Q: The target is an MmcQ/YjbR family DNA-binding protein from Trichococcus: MEELHTVRNRLIALCQEHAHVIEDYPFGDSEWTVMRHEGNRKTFAYIYERNGEIWLNVKNTPERNDYLRETIPEIMPAYHMNKTHWITLRLVSEELYPIADRIITESYRLTQTKPRKKALARQKEEEL

The starting nanobody, numbered sequentially, is: QVQLQESGGGLVQAGGSLRLSCAASGNTISLYMVGWYRQAPGKEREFVAGIMGDVTLYADSVKGRFTISRDNAKNTVYLQMNSLKPEDTAVYYCAAFHLEYADKYWGQGTQVTVSS

Here is the predicted structure of the unmutated complex.
Amino acid sequence: MEELHTVRNRLIALCQEHAHVIEDYPFGDSEWTVMRHEGNRKTFAYIYERNGEIWLNVKNTPERNDYLRETIPEIMPAYHMNKTHWITLRLVSEELYPIADRIITESYRLTQTKPRKKALARQKEEEL
Amino acid sequence: QVQLQESGGGLVQAGGSLRLSCAASGNTISLYMVGWYRQAPGKEREFVAGIMGDVTLYADSVKGRFTISRDNAKNTVYLQMNSLKPEDTAVYYCAAFHLEYADKYWGQGTQVTVSS
């Protein structure tokens, strides 16, 4: 349906707002999108269809995931993944995109390679 | 790191069935998205079927004929191929894609030949 393709594309766009992001299709089909960091190749988001809905899997700390699952009915543990570090958001309404954007950003930041202290200082000097 | 071994290929007449196995060693297959791919002579490798957890995906050309499944106790992913056609003739490969990293591991392939 047109709505499912639109939801997928909007989530991909939210992920693509971050620097150095790779959009990958491990099965070679457009239905399973994996969003990864270019540098360390870690996955920070999965976007896929299930049960006629678009589902988004992202990573966060166990404490943050506990709060999210307890407060947002559309958030649940990611089945067949490390349930304490991965959650699923069901994109079932327009009101959920701000939440999707926030949790994508948190997952992106959590999965970045931390710069070494010396390298971070050098990069900061060069970019100022 | 995971190692993959395909088996179950062979020669079969059109309308027949084969079951391919992708046995994993060195790590637990449930940590991976697993896909079956095929490559016919002179053609590019194409996606056939994939599984992540209990979610499955199929190429349009095999929907309704092929079924992918996983047996965690045997650390193996299967491809049940029914109603085979000569167009299904190819080398079939399994691949595992790590759920947290983009690491991809390939098997060596198994030949499937469907005669009319």

A: All structures and outcomes here come from computer predictions, not measurements.

Q: What do the binder mutations M52P and L99K do?

A: The calculation favors them, and this design becomes the template. In CDR2, P52 keeps methionine's contact with target W32, trading Y46 and Y48 for F27. In CDR3, K99 retains the backbone hydrogen bond to target Y46, and now lies against H80 and bonds to its backbone, which leucine's side chain cannot do. Binder D54 and V55 gain backbone bonds to target Y79, though some contacts with P26 and F27 disappear.

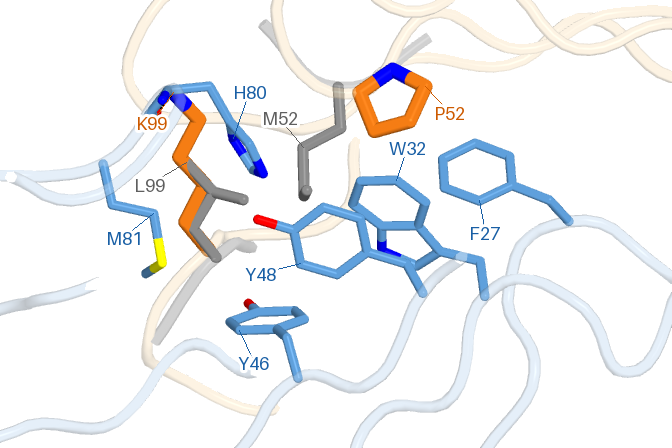
M52P and L99K near target F27, W32, Y46 and H80, with old side chains gray, new ones orange and target residues blue. The close-ups each come from a single predicted structure, whose polar contacts are dashed; only those that persist from model to model count as bonds in the text.

Q: How do V34R and V55M fare?

A: They are strongly disfavored, with no reliable placement of the binder. The template's V34, in CDR1, only grazes target F27, while V55 rests against R50 and Y79. Both replacements are longer, but the contacts do not explain the result.

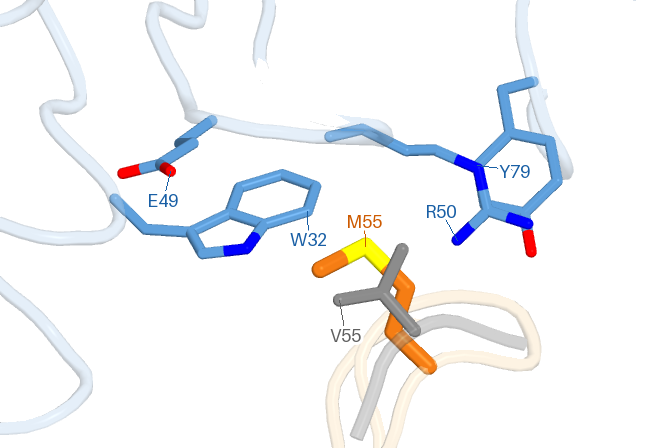
V55M near target W32, R50 and Y79.

Q: And L57V with E100K?

A: The calculation strongly disfavors the pair and finds no dependable pose. Binder L57 normally touches target F27, and E100 forms a salt bridge with K59 and hydrogen bonds with T43 and W86. Lysine facing K59 could turn attraction into repulsion, although the shorter residue at 57 may also matter.

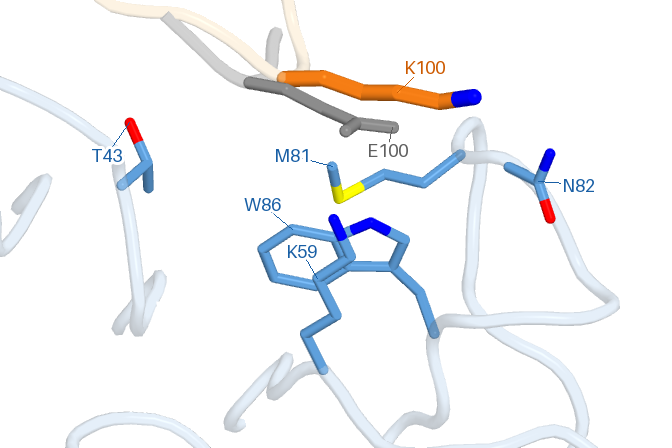
E100K overlaid on the template's pose, near target T43, K59 and W86.

Q: What about P52V, V55I, E100A and Y101F?

A: This set is strongly disfavored, and the binding geometry becomes uncertain. Alanine cannot keep binder E100's salt bridge with target K59, a plausible cost. However, the other mutations alter residues touching target F27, W32, Y79 and K42, so the cause remains open.

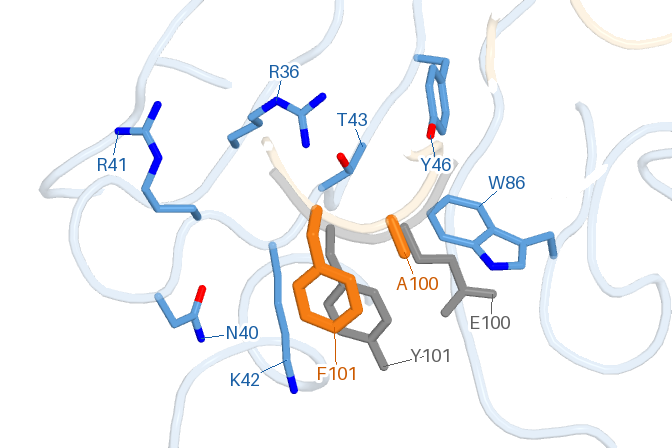
E100A and Y101F near target R36, K42, T43 and W86.

Q: What happens with G53P and L57M?

A: They are disfavored by the calculation. Where glycine only brushes the target, P53 meets W32, H80 and M81, and M57 adds W32 to its F27 contact. Binder D54 bonds to target Y48 and R50 instead of Y79, and V55 also loses its Y79 bond. Proline may reshape CDR2 at a cost that the added packing cannot repay.

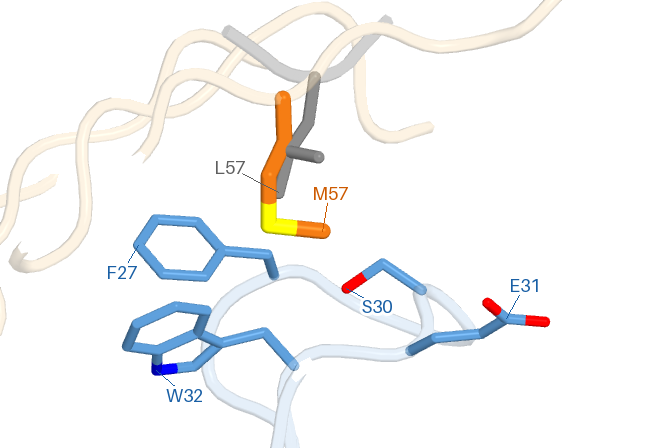
L57M near target F27, S30 and W32.

Q: How about P52A, D54G, V55L and Y101D?

A: The calculation disfavors this combination. A52 still touches target F27 and W32, but G54 gives up the R50 salt bridge, and neither it nor L55 holds Y79. D101 keeps a backbone bond to target R36 while losing tyrosine's contact with K42. Letting go of Y79 is again a possible cause.

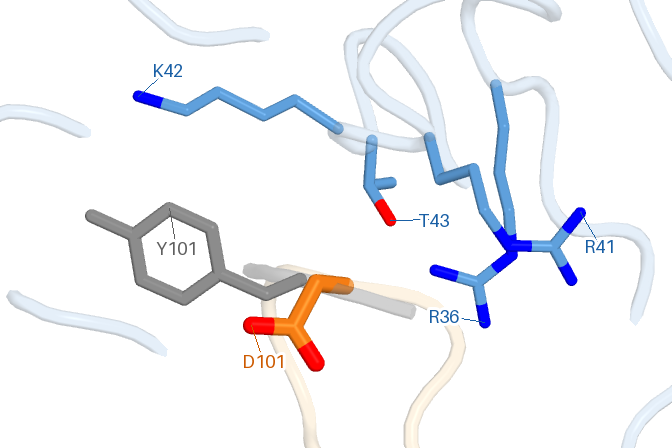
Y101D near target R36, R41 and K42.

Q: What comes of L57A and A102E?

A: They are disfavored. Alanine at 57 no longer reaches target F27. In CDR3, E102 gains a salt bridge with target R41 but loses the bond between their backbones. The new charge pair apparently does not offset these losses.

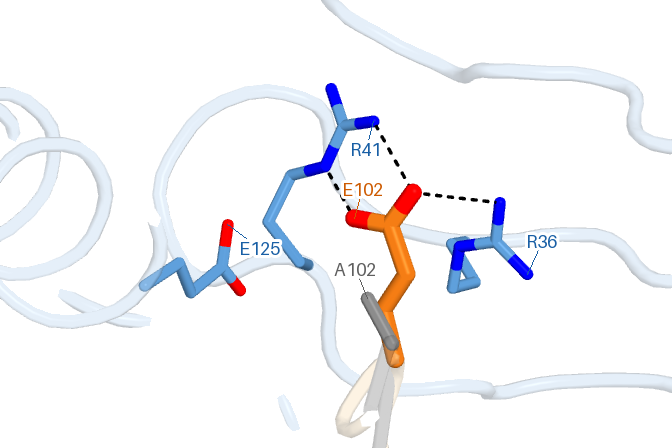
A102E near target R36 and R41.

Q: And G35Y with P52L?

A: The pair is strongly disfavored, leaving no trustworthy pose. Binder G35, in CDR1, lies at the edge of target F27, and P52 sits against F27 and W32. Two bulkier side chains may crowd these rings.

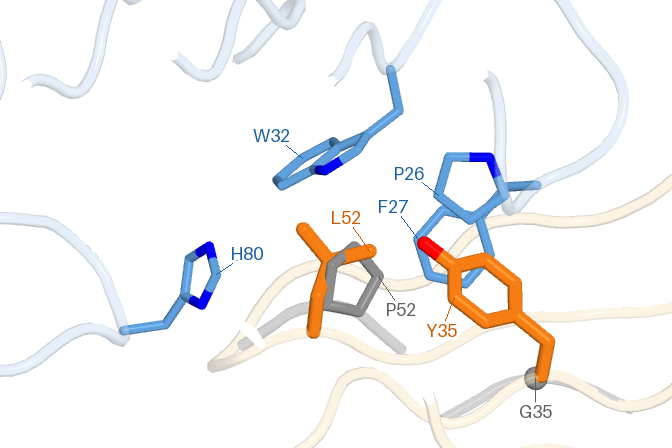
G35Y and P52L overlaid on the template's pose, near target F27 and W32.

Q: What do G53R and L57R do?

A: The calculation strongly disfavors them and cannot place the binder with confidence. Binder G53 lies close to target Y79 and H80, and L57 covers part of F27. Long, charged arginines probably fit this aromatic surface poorly.

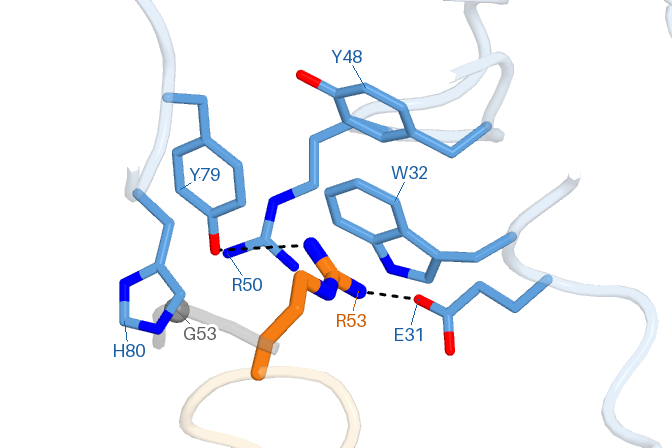
G53R near target W32, R50, Y79 and H80.

Q: How do L31E and V55M fare?

A: They are favored, giving a new template. Binder position 31, in CDR1, makes no lasting target contact before or after. M55 keeps valine's contacts with target R50 and Y79 and extends to W32, while P52 gains a backbone bond to Y79. Methionine's flexible reach is a likely contributor, though an indirect effect of E31 cannot be excluded.

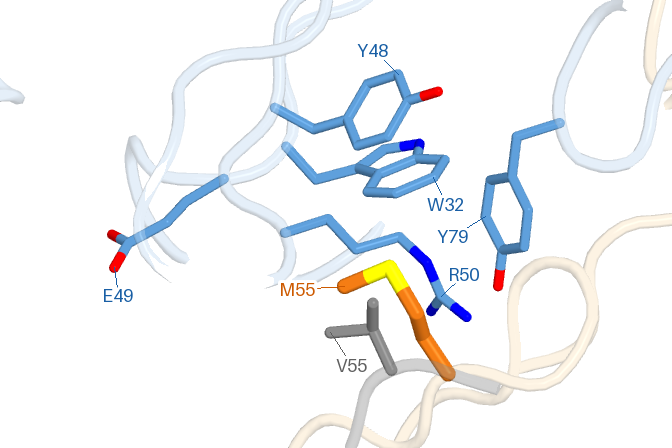
V55M near target W32, R50 and Y79.

Q: What about V34R, D54Q, Y101D and A102S?

A: The calculation favors this set, and all four carry forward. Binder R34 still only skims target F27. Q54 loses the R50 salt bridge but keeps the backbone bond to Y79, and neighboring G53 gains one to H80. D101 exchanges packing on target K42 for a backbone bond to R36, while S102 preserves alanine's contacts. The added backbone bonds may explain the gain. V34R and Y101D both appear in earlier disfavored trials, so context matters.

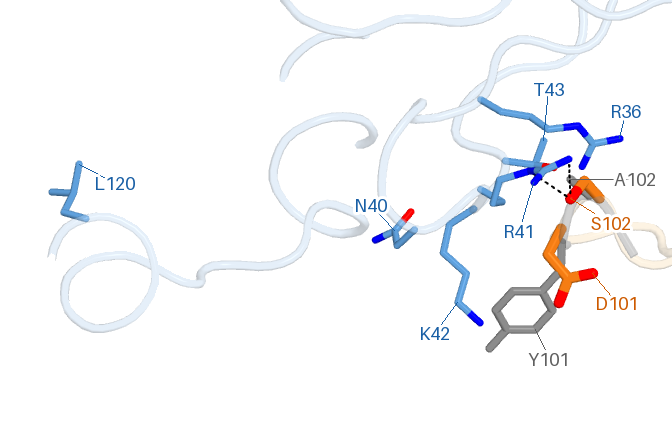
Y101D and A102S near target R36, R41 and K42.

Q: What happens with G50Q and S102G?

A: They are strongly disfavored by the calculation. Q50, in CDR2, presses on target F27, and P52 loses that contact. G102 makes a backbone bond to target R36 but gives up serine's packing on R36 and R41 and its bond to R41. Displacement around F27 or a looser CDR3 could outweigh binder D101's new salt bridge with target K42.

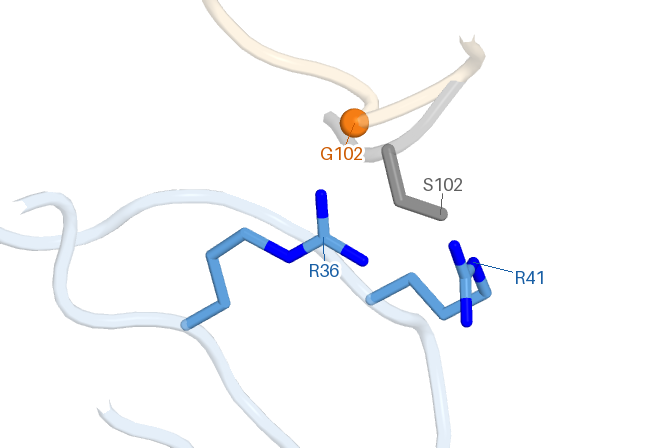
S102G near target R36 and R41.

Q: And R34S, I51V, F97G and K99L?

A: This combination is strongly disfavored, and no convincing pose emerges. Binder positions 34 and 51 have little target contact to lose. Glycine at 97, in CDR3, removes the ring lying against target P26 and F27, and leucine cannot make K99's side-chain bond to H80. Either loss could matter.

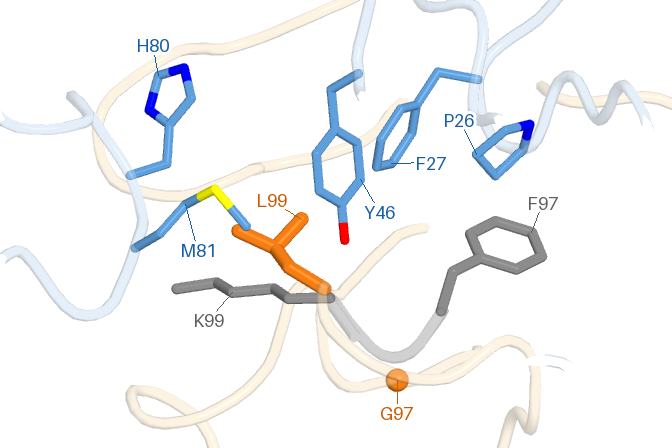
F97G and K99L near target P26, F27 and H80.

Q: How about P52L with F97L?

A: The calculation strongly disfavors it. L52 touches target W32 and H80 but loses F27 and the Y79 bond, while L97 hardly reaches P26. Binder M33, in CDR1, also separates from target W32, Y46 and H80, suggesting that the interface shifts around the larger residue at 52.

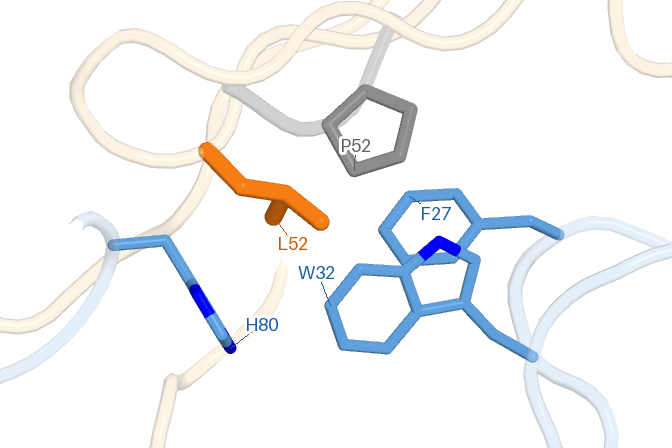
P52L near target F27, W32 and H80.

Q: What do M33F and S102W do?

A: They are strongly disfavored. F33 touches the same target residues as methionine: F27, W32, Y46 and H80. W102 keeps contact with target R36 but loses R41, including the backbone bond. Tryptophan may be too large there, and a rigid ring at 33 could also fit less well.

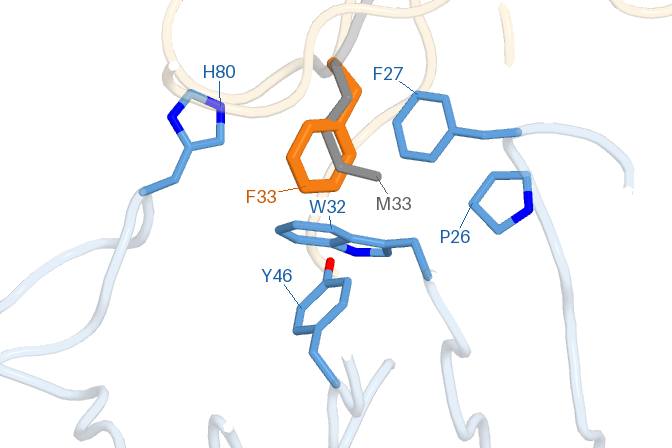
M33F near target F27, W32, Y46 and H80.

Q: What about M33K and D101G?

A: The calculation strongly disfavors these, with no settled pose. Lysine would put a charge among the target rings surrounding binder M33, where it may be hard to bury. Glycine could also loosen CDR3, where D101's backbone bonds to target R36.

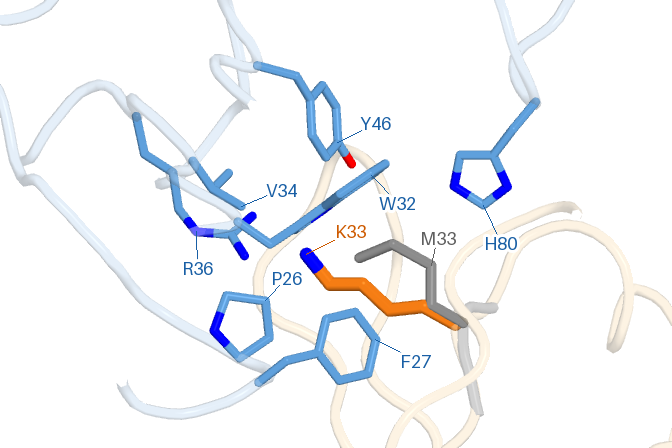
M33K overlaid on the template's pose, near target F27, W32, Y46 and H80.

Q: How do A59P and F97E fare?

A: The calculation favors them, and both are kept. Binder position 59, in CDR2, has no persistent target contact either way. E97 trades phenylalanine's packing on target P26 and F27 for a salt bridge with R36. S102 now bonds through its side chain to target R36 and the R41 backbone, and K99 gains a backbone bond to T43, though earlier backbone bonds from 101 and 102 disappear. Glutamate supplies a charge partner that glycine and leucine cannot, which may explain the difference.

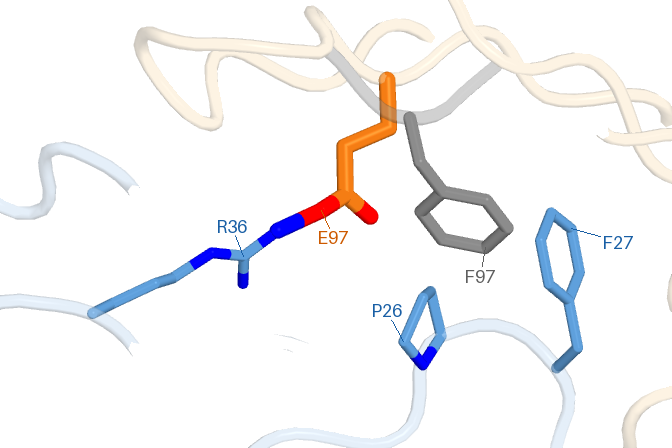
F97E near target P26, F27 and R36.

Q: Which design is best overall?

A: The template from that last trial, with predicted binding far better than the start's and a confidently modelled interface: QVQLQESGGGLVQAGGSLRLSCAASGNTISEYMRGWYRQAPGKEREFVAGIPGQMTLYPDSVKGRFTISRDNAKNTVYLQMNSLKPEDTAVYYCAAEHKEDSDKYWGQGTQVTVSS

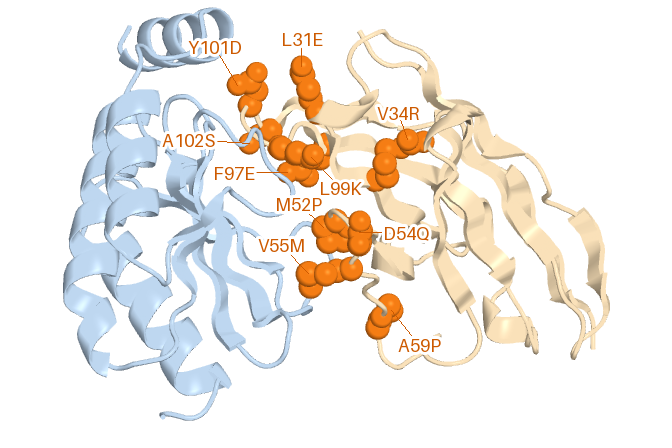
The final complex, with the target pale blue, the binder pale orange and changed side chains as orange spheres.

Q: What does this target want from a binder?

A: The predictions favor hydrophobic side chains against the target's aromatic patch of F27, W32, Y46, Y79 and H80: flexible M33 and M55, compact P52, and L57. Framework F47 also covers target F27, and Y37 bonds to the backbone of P26. Binder positions 52 to 55, including G53, hold target Y79 and H80 through backbone hydrogen bonds.

In CDR3, they favor acids facing the target's basic residues: binder E97 with R36, E100 with K59, and D101 with K42. Binder K99 reaches the target's H80 backbone, and small, polar S102 fits against R36 and R41.

Designs fare worse with positive charges at binder 33, 53, 57 or 100, added bulk at 35, 50, 52 or 102, or a CDR2 that releases target Y79. Since every trial combines mutations, these preferences remain inferences about individual positions.